The target is the ADP-ribose pyrophosphatase YjhB (NUDIX family) from Bacillales.

Target sequence: MANYIEDLRKLVGNTKVILVGCGVLVLDAEDRLLLHRRTDNGKWGIPSGFMELGEQVEQTARREVYEETGLSLGRLDFFGIYSGKEREVTLPNGHELMAVKIAFTCREYQGEPRVNDHESHEVRFFALDELPTDFNPTQLHYIEDLLSGAAPPFIK

Starting minibinder sequence: SLFVREARATLNAIFDEFRAHKIDPSHSEKLYGGRFDEAVAAGDEPDISSLLRVLARVLERQKAAKKAKDAAENNN

Structure prediction before any mutation:
């Protein structure tokens, strides 16, 4: 299957690029947050991944959640867009990027959360006040906004 | 700086409030305390304020959960 990011890297090497990432704050009936522990950095975060050519952002979000956790999502509600210097990252393979992160919330899903591909070591729901200590600190902004009492969307 | 000094005092007061309510702060100390130190080193005042707001909200949720648990135990 074609992979936009791999193709782009063949053309640009390690040059810093902008990529669009899409993720979902999946919440259960007890307002616990679905996290997965990523194979690439070993840290917990929301299910998310980069947009491919030809996708709409909701399609990316649904695909990544299914691939990483096995859940099929119902209604997505737009949560926010996060960008800027704090979204610059060097991946474990040395590639540099700045992510434009697009996030949705979702409270409707089918299936049981499970490791569904090689990109996850573990998948679980966590209470928002008892996040794992190896939670990815670059994602604390999701927690702040989720707990803020302010209405989405967040643009940061 | 005065901002960092006051922010650290707030952080410590929040952890003291965990202890005053007999809630173990060690999980939150590890998660939020570590990130606080990183934000101080980076000089990122908005990030420091954000972390304190998140931690304060976490404390209030855990206080409410403890109150509910104590009430349920008294009814059994």
């Amino acid at each position: 299957m074609a992979n936009y990011i791999e193709d782009l890297r063949k053309l640009v090497g390690n040059t810093k690029v902008i990529l669009v990432g899409c993720g979902v704050l999946v919440l259960d009936a007890e307002d616990r947050l679905l996290l997965h522990r990523r194979t690439d950095n070993g840290k917990w975060g929301i299910p998310s991944g980069f947009m491919e050519l030809g996708e709409q952002v909701e399609q990316t979000a649904r695909r990544e959640v299914y691939e990483e956790t096995g859940l099929s999502l119902g209604r997505l509600d737009f949560f926010g867009i996060y960008s800027g210097k704090e979204r610059e990252v060097t991946l474990p393979n040395g590639h540099e990027l700045m992510a434009v992160k697009i996030a949705f919330t979702c409270r409707e899903y089918q299936g049981e959360p499970r490791v569904n591909d090689h990109e996850s070591h573990e998948v679980r729901f966590f209470a928002l006040d008892e996040l794992p200590t190896d939670f990815n600190p670059t994602q604390l902004h999701y927690i702040e906004d989720l707990l803020s009492g302010a209405a989405p969307p967040f643009i940061k | 700086s005065l901002f960092v000094r006051e922010a650290r005092a707030t952080l410590n007061a929040i952890f003291d409030e965990f202890r005053a309510h007999k809630i173990d702060p060690s999980h939150s100390e590890k998660l939020y305390g570590g990130r606080f130190d990183e934000a101080v080193a980076a000089g990122d005042e908005p990030d420091i304020s954000s972390l304190l707001r998140v931690l304060a909200r976490v404390l209030e949720r855990q206080k409410a959960a403890k109150k509910a648990k104590d009430a349920a135990e008294n009814n059994n």

Every structure and every effect on binding described here comes from computation, not experiment.

## Variant 1: A65K

Problem: Does A65K make this design a weaker binder of the target?

Solution: Not weaker; it is predicted to be stronger, in fact. Ala65, on the binder's third helix, makes no steady contact with the target. Lysine reaches the target's loop residue Asp129, lies against it and forms a salt bridge. The gain plausibly comes from placing a positive charge beside this acidic loop. A65K joins the parent sequence, the best design so far, from which each variant is made and against which it is judged.

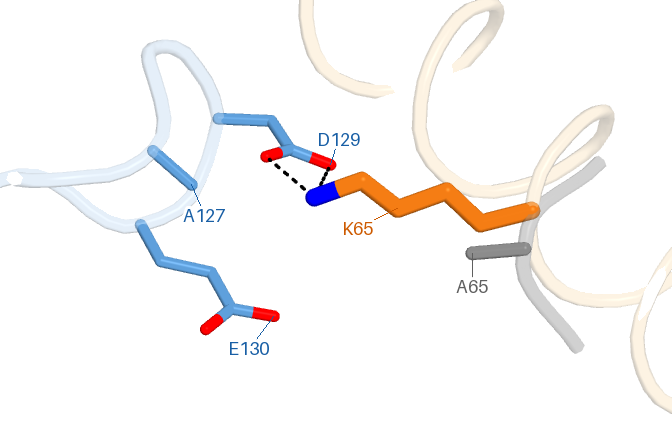
A65K beside target Ala127, Asp129 and Glu130, with the old side chain gray, the new one orange and target residues blue. The close-ups each come from a single predicted structure, whose polar contacts are dashed; a bond that most other predictions lack is treated as absent in the text.

## Variant 2: H27N

Problem: Is the H27N variant expected to keep, gain or lose binding?

Solution: It is expected to keep it. His27, on the binder's second helix, hydrogen bonds to the backbone of target Leu131 and touches Glu130, Pro132 and Thr133. Asparagine retains only the hydrogen bond and the Thr133 contact, which suggests that the ring's other contacts are dispensable. The parent sequence keeps histidine.

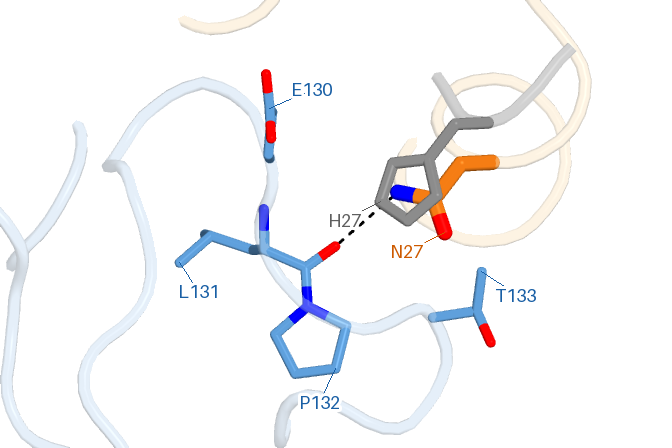
H27N with target Glu130, Leu131, Pro132 and Thr133.

## Variant 3: S50Y and R57H

Problem: Should a variant carrying S50Y and R57H bind worse than the parent sequence?

Solution: Yes, it is predicted to bind far worse. On binder helix 3, Ser50 hydrogen bonds to target Glu144, whereas tyrosine spreads across Glu144, Asp145 and Ser148, hydrogen bonding to the first two. Binder Arg57 rests on target Leu147 and Ser148, while histidine reaches only Leu147. Binder Arg35, Arg61 and Lys65 also lose packing, so the new rings may disturb the wider fit. Neither substitution can be blamed alone, and neither is kept.

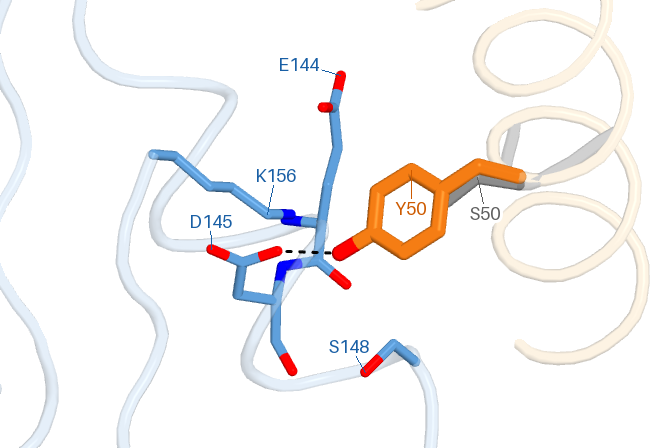
S50Y, with the old binder laid onto the new pose, near target Glu144, Asp145, Ser148 and Lys156.

## Variant 4: L31M

Problem: What is the binding outcome of L31M?

Solution: No meaningful shift is predicted. Leu31, on binder helix 2, touches target Thr133, and methionine extends to Leu131 and Phe135 as well. Either nonpolar side chain appears adequate against this loop, and touching more residues brings no evident reward. Leucine stays.

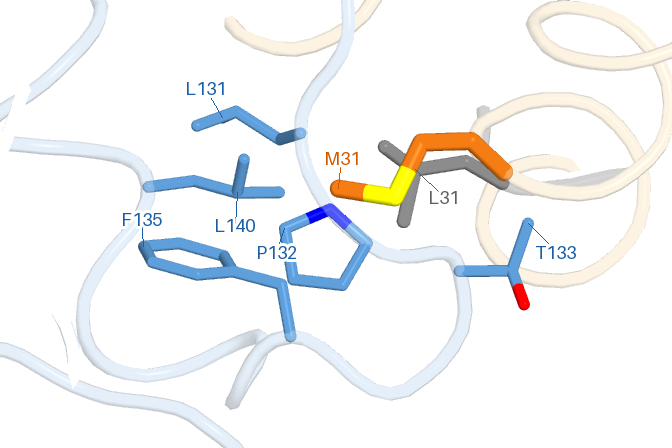
L31M among target Leu131, Pro132, Thr133, Phe135 and Leu140.

## Variant 5: S50N

Problem: Is binding better after S50N, or not?

Solution: It is not; predicted binding is worse. The binder gives up the hydrogen bond from Ser50 to target Glu144, and asparagine only grazes Leu140, His141 and Glu144 on the target helix. A polar amide is costly to pull away from water, and here it seems to find no partner in return. The parent sequence is unchanged.

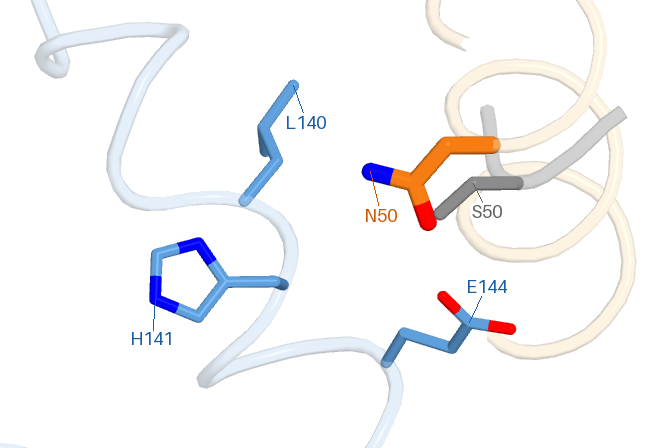
S50N facing target Leu140, His141 and Glu144.

## Variant 6: R35K

Problem: Is the R35K variant going to bind the target worse?

Solution: No, the two are predicted to bind about equally. Arg35, on binder helix 2, leans on target Pro137. Lysine does too, and adds a hydrogen bond to the backbone of Phe135. Meanwhile binder His27 loses contact with target Glu130, and binder Arg61 loses its salt bridge to target Asp31. These changes may cancel, or may each matter little. Arginine stays.

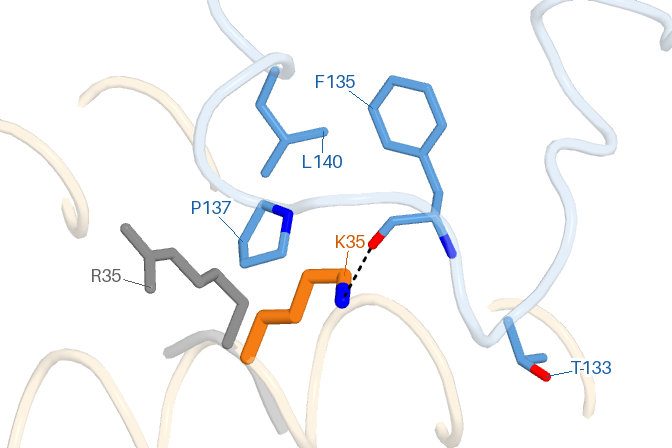
R35K near target Thr133, Phe135, Pro137 and Leu140.

## Variant 7: R57M and R61L

Problem: Do R57M and R61L together make a weaker binder?

Solution: Yes, a much weaker one is predicted. On binder helix 3, Arg57 lies against target Leu147 and Ser148, but methionine meets Leu140 and Glu144 instead. Leucine at position 61 keeps arginine's contacts with target Asp129 and Leu147, while losing Leu128 and the Asp31 salt bridge. The whole binder shifts, and its His27 no longer bonds to the backbone of target Leu131. That displacement may explain the loss, though this pair cannot show which substitution causes it. Both are set aside.

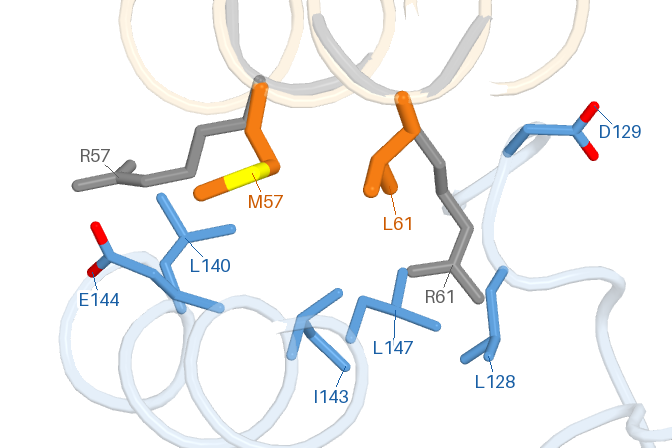
R57M and R61L, with the old binder laid onto the new pose, near target Leu128, Asp129, Leu140, Glu144 and Leu147.

## Variant 8: V58F

Problem: Would you expect V58F to keep, gain or lose binding?

Solution: It is predicted to lose a great deal. Val58, on binder helix 3, sits against target Asp129. With phenylalanine, the binder cannot be placed reliably on the target, so its new contacts are unknown. One reasonable guess is that the aromatic ring is too large for the space valine occupies. Valine stays.

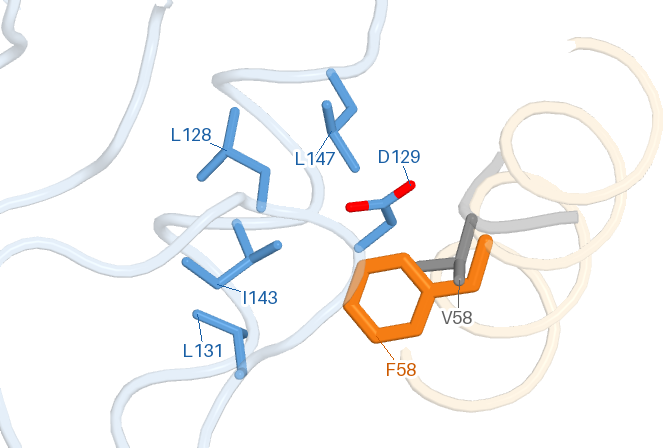
V58F with target Leu128, Asp129, Leu131, Ile143 and Leu147.

## Variant 9: H27W and K65R

Problem: Should the combination of H27W and K65R bind worse than the parent sequence?

Solution: Yes, modelled binding is far worse. Binder Trp27 preserves histidine's bond to the backbone of target Leu131, loses Pro132, and adds packing against Asp129 and Leu131. Binder Arg65 forms salt bridges with both target Asp129 and Glu130, where lysine pairs only with Asp129. Binder Arg35 parts from target Pro137, but the contacts do not readily explain so large a drop or assign it to either substitution. Neither is carried forward.

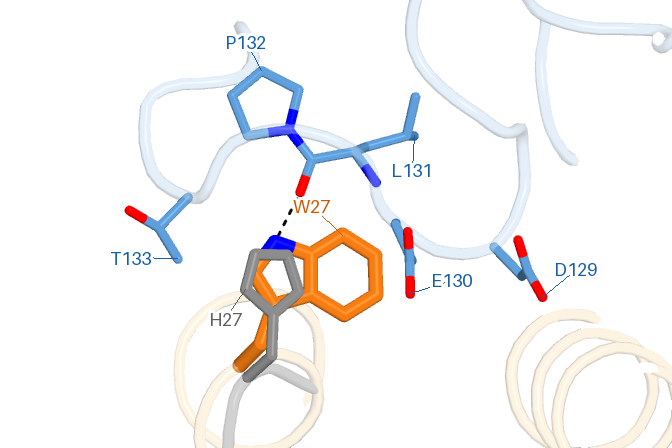
H27W against target Asp129, Glu130, Leu131, Pro132 and Thr133.

## Variant 10: S50L

Problem: What does S50L do to binding?

Solution: A large improvement is predicted. The binder trades serine's hydrogen bond to target Glu144 for leucine's packing against Leu140, His141 and Glu144, and nearby binder Val54 now reaches target Ile143. Covering this face of the target helix with a nonpolar side chain appears to be worth more than a hydrogen bond that water can also supply. Asparagine, similar in size but polar, fares poorly here, which supports that reading. The gain comes even though binder Arg61 loses its salt bridge to target Asp31. S50L joins the parent sequence.

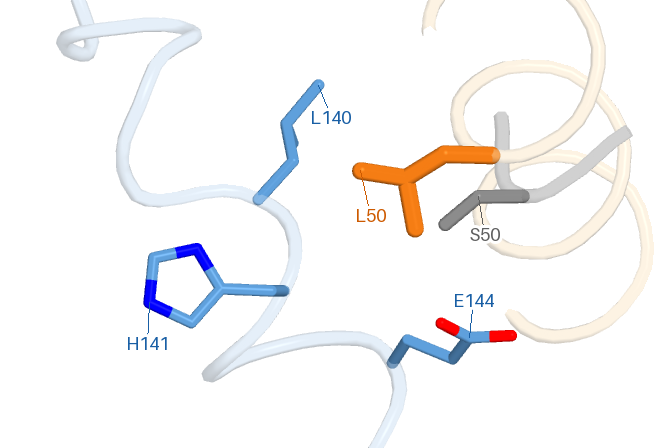
S50L facing target Leu140, His141 and Glu144.

## Variant 11: L50R and Q62W

Problem: Is binding better after L50R and Q62W, or not?

Solution: No, it is computed to be worse. Binder Arg50 touches the same target residues as leucine and adds salt bridges to Glu86 and Glu144, but binder Val54 loses target Ile143. Further along helix 3, Trp62 keeps glutamine's packing and backbone hydrogen bond with target Asp129, and also touches Glu130. Charge pairs may be a poor exchange for leucine's nonpolar fit, although tryptophan could also be responsible. The parent sequence takes neither.

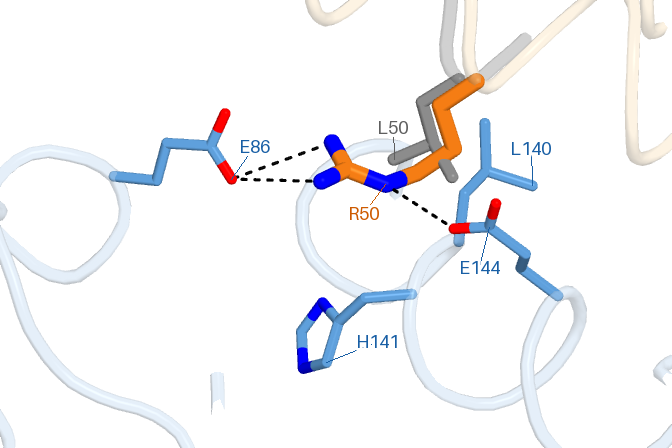
L50R with target Glu86, Leu140, His141 and Glu144.

## Variant 12: R61L

Problem: Is R61L on its own going to make binding worse?

Solution: No, predicted binding is about equal. Binder Arg61 now touches target Asp129 and Leu147, and leucine retains only Asp129. This casts suspicion on R57M, or on the combination, in variant 7. The comparison is imperfect, however, because the present parent sequence already lacks the salt bridge to target Asp31. Arginine stays.

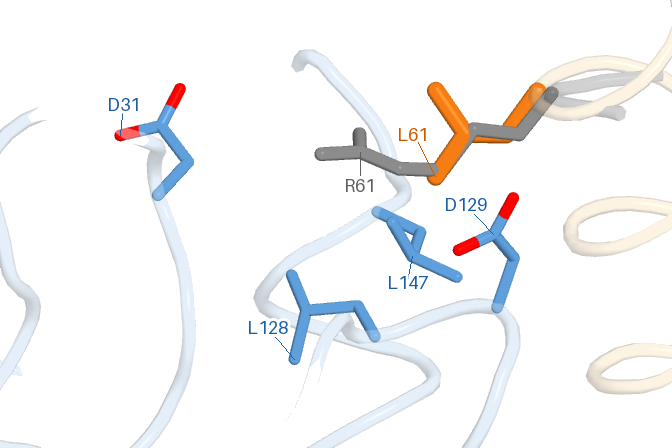
R61L near target Asp31, Leu128, Asp129 and Leu147.

## Variant 13: K30Q

Problem: Does K30Q weaken the binder's hold on the target?

Solution: No, the predicted hold is equivalent. Lys30, on binder helix 2, rests against target Thr133, and glutamine does the same. Lysine makes no salt bridge here, so its charge probably contributes little. The parent sequence is unchanged.

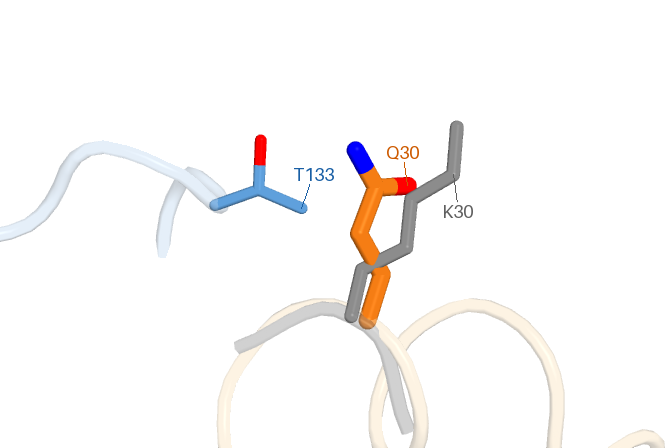
K30Q beside target Thr133.

## Variant 14: D47Q and R57L

Problem: With D47Q and R57L, is the binder expected to keep, gain or lose binding?

Solution: It is expected to gain. Asp47, on binder helix 3, has no lasting target contact, whereas glutamine hydrogen bonds to the backbone of target Pro137. Binder Leu57 keeps arginine's contacts with target Leu147 and Ser148 and adds Glu144. Elsewhere, binder Leu51 meets target Leu140, and binder Arg35 bonds to the backbone of target Thr133. Both the new hydrogen bonds and the added nonpolar packing could help, so the credit cannot be divided. Both substitutions enter the parent sequence.

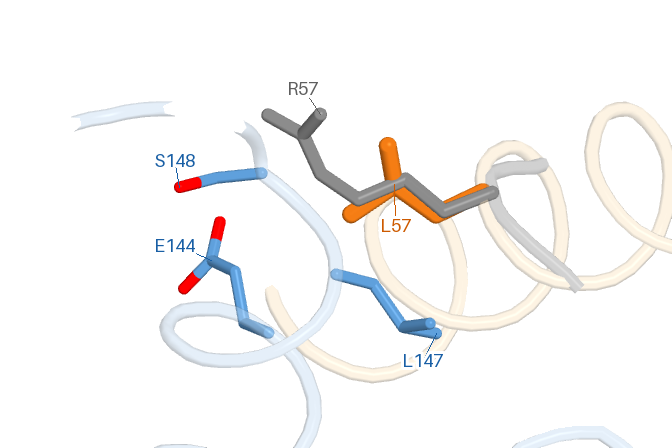
R57L against target Glu144, Leu147 and Ser148.

## Variant 15: L50N and Q62Y

Problem: Should L50N with Q62Y bind worse than the parent sequence?

Solution: Yes, far worse, according to the prediction. Binder Asn50 leaves leucine's site on target Leu140, His141 and Glu144 for Pro137 and the backbone of Phe135. Binder Tyr62 still touches target Asp129 but lacks glutamine's hydrogen bond to its backbone. The binder settles in a different position, breaking the bond from its His27 to target Leu131. The result agrees with asparagine's earlier showing at position 50, though tyrosine may contribute. Neither is kept.

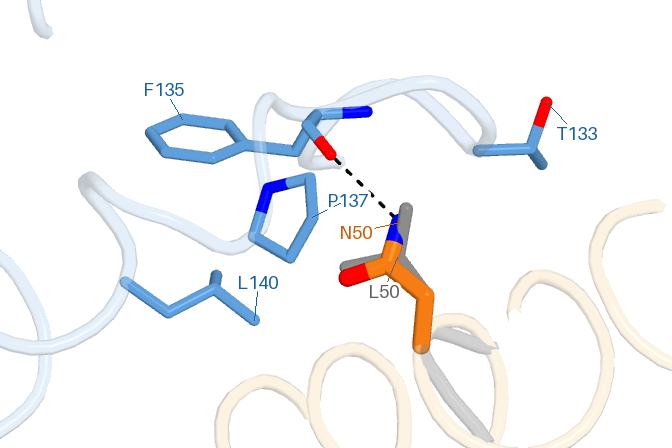
L50N, with the old binder laid onto the new pose, near target Thr133, Phe135, Pro137 and Leu140.

## Variant 16: V58N

Problem: What is the effect of V58N on binding?

Solution: A reduction is predicted. Asparagine touches target Asp129 as valine does, but binder Gln62, a helical turn away, loses its hydrogen bond to that residue's backbone. Together with V58F, this suggests that position 58 needs a side chain that is both compact and nonpolar. Valine stays.

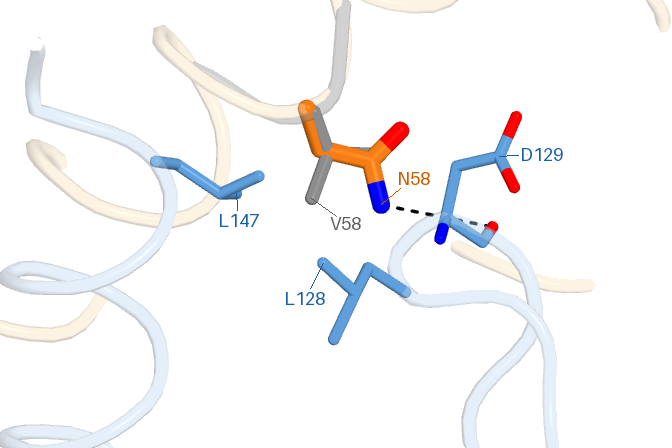
V58N with target Leu128, Asp129 and Leu147.

## Variant 17: R35D

Problem: Is binding better after R35D, or not?

Solution: Not better; it is predicted to be essentially unchanged. Aspartate keeps the binder's contact with target Pro137 but loses arginine's hydrogen bond to the Thr133 backbone. Binder His27 and Leu51 also part from target Glu130 and Leu140, respectively. Since both lysine and a reversed charge are tolerated, position 35 seems to contribute little that is specific. The parent sequence keeps arginine.

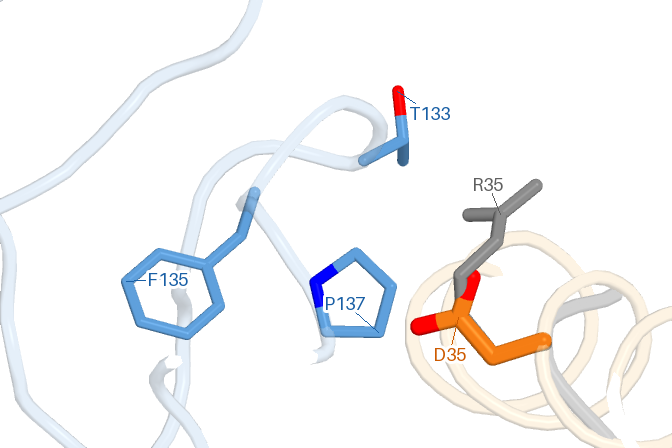
R35D near target Thr133, Phe135 and Pro137.

## What the predictions favor

The best design overall carries D47Q, S50L, R57L and A65K. Its interface is modelled with confidence, and it is predicted to bind far better than the start.

Final sequence: SLFVREARATLNAIFDEFRAHKIDPSHSEKLYGGRFDEAVAAGDEPQISLLLRVLALVLERQKAKKKAKDAAENNN

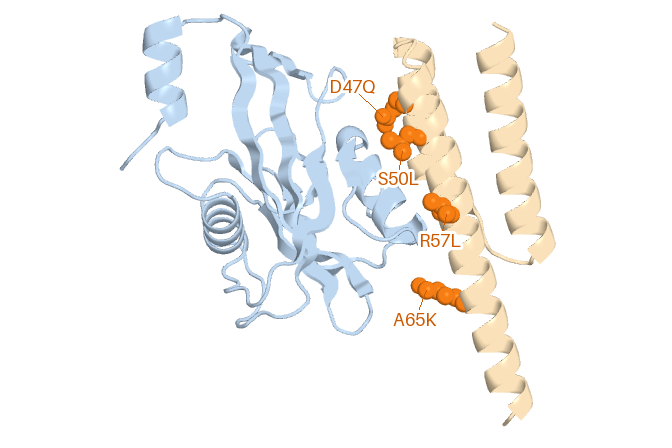
The whole final complex, with the target pale blue, the binder pale orange and the side chains that differ from the start as orange spheres.

Along the target helix from Leu140 to Ser148, the predictions favor aliphatic side chains on binder helix 3. Leucine at position 50 has the clearest support, with Val54 packing beside it. Binder Leu57 and Gln47 are favored as a pair, and binder Arg53, which is never varied, supplies a salt bridge to target Glu144.

At the target loop around Asp129, they favor a compact, nonpolar valine at binder position 58 and a positively charged lysine at 65. Binder His27 and Gln62 hydrogen bond to this loop's backbone, and those bonds appear worth preserving, with asparagine serving about as well at 27. Binder positions 30, 31, 35 and 61 tolerate the single substitutions tried.

The predictions disfavor asparagine at 50 or 58 and phenylalanine at 58. Every variant that introduces a large aromatic side chain also fares worse, as do both that shift the binder's placement, though most of these carry two substitutions. Extra salt bridges and contacts are no guarantee of better predicted binding, which seems to depend more on nonpolar packing that fits the target helix while leaving the bonds to the loop intact.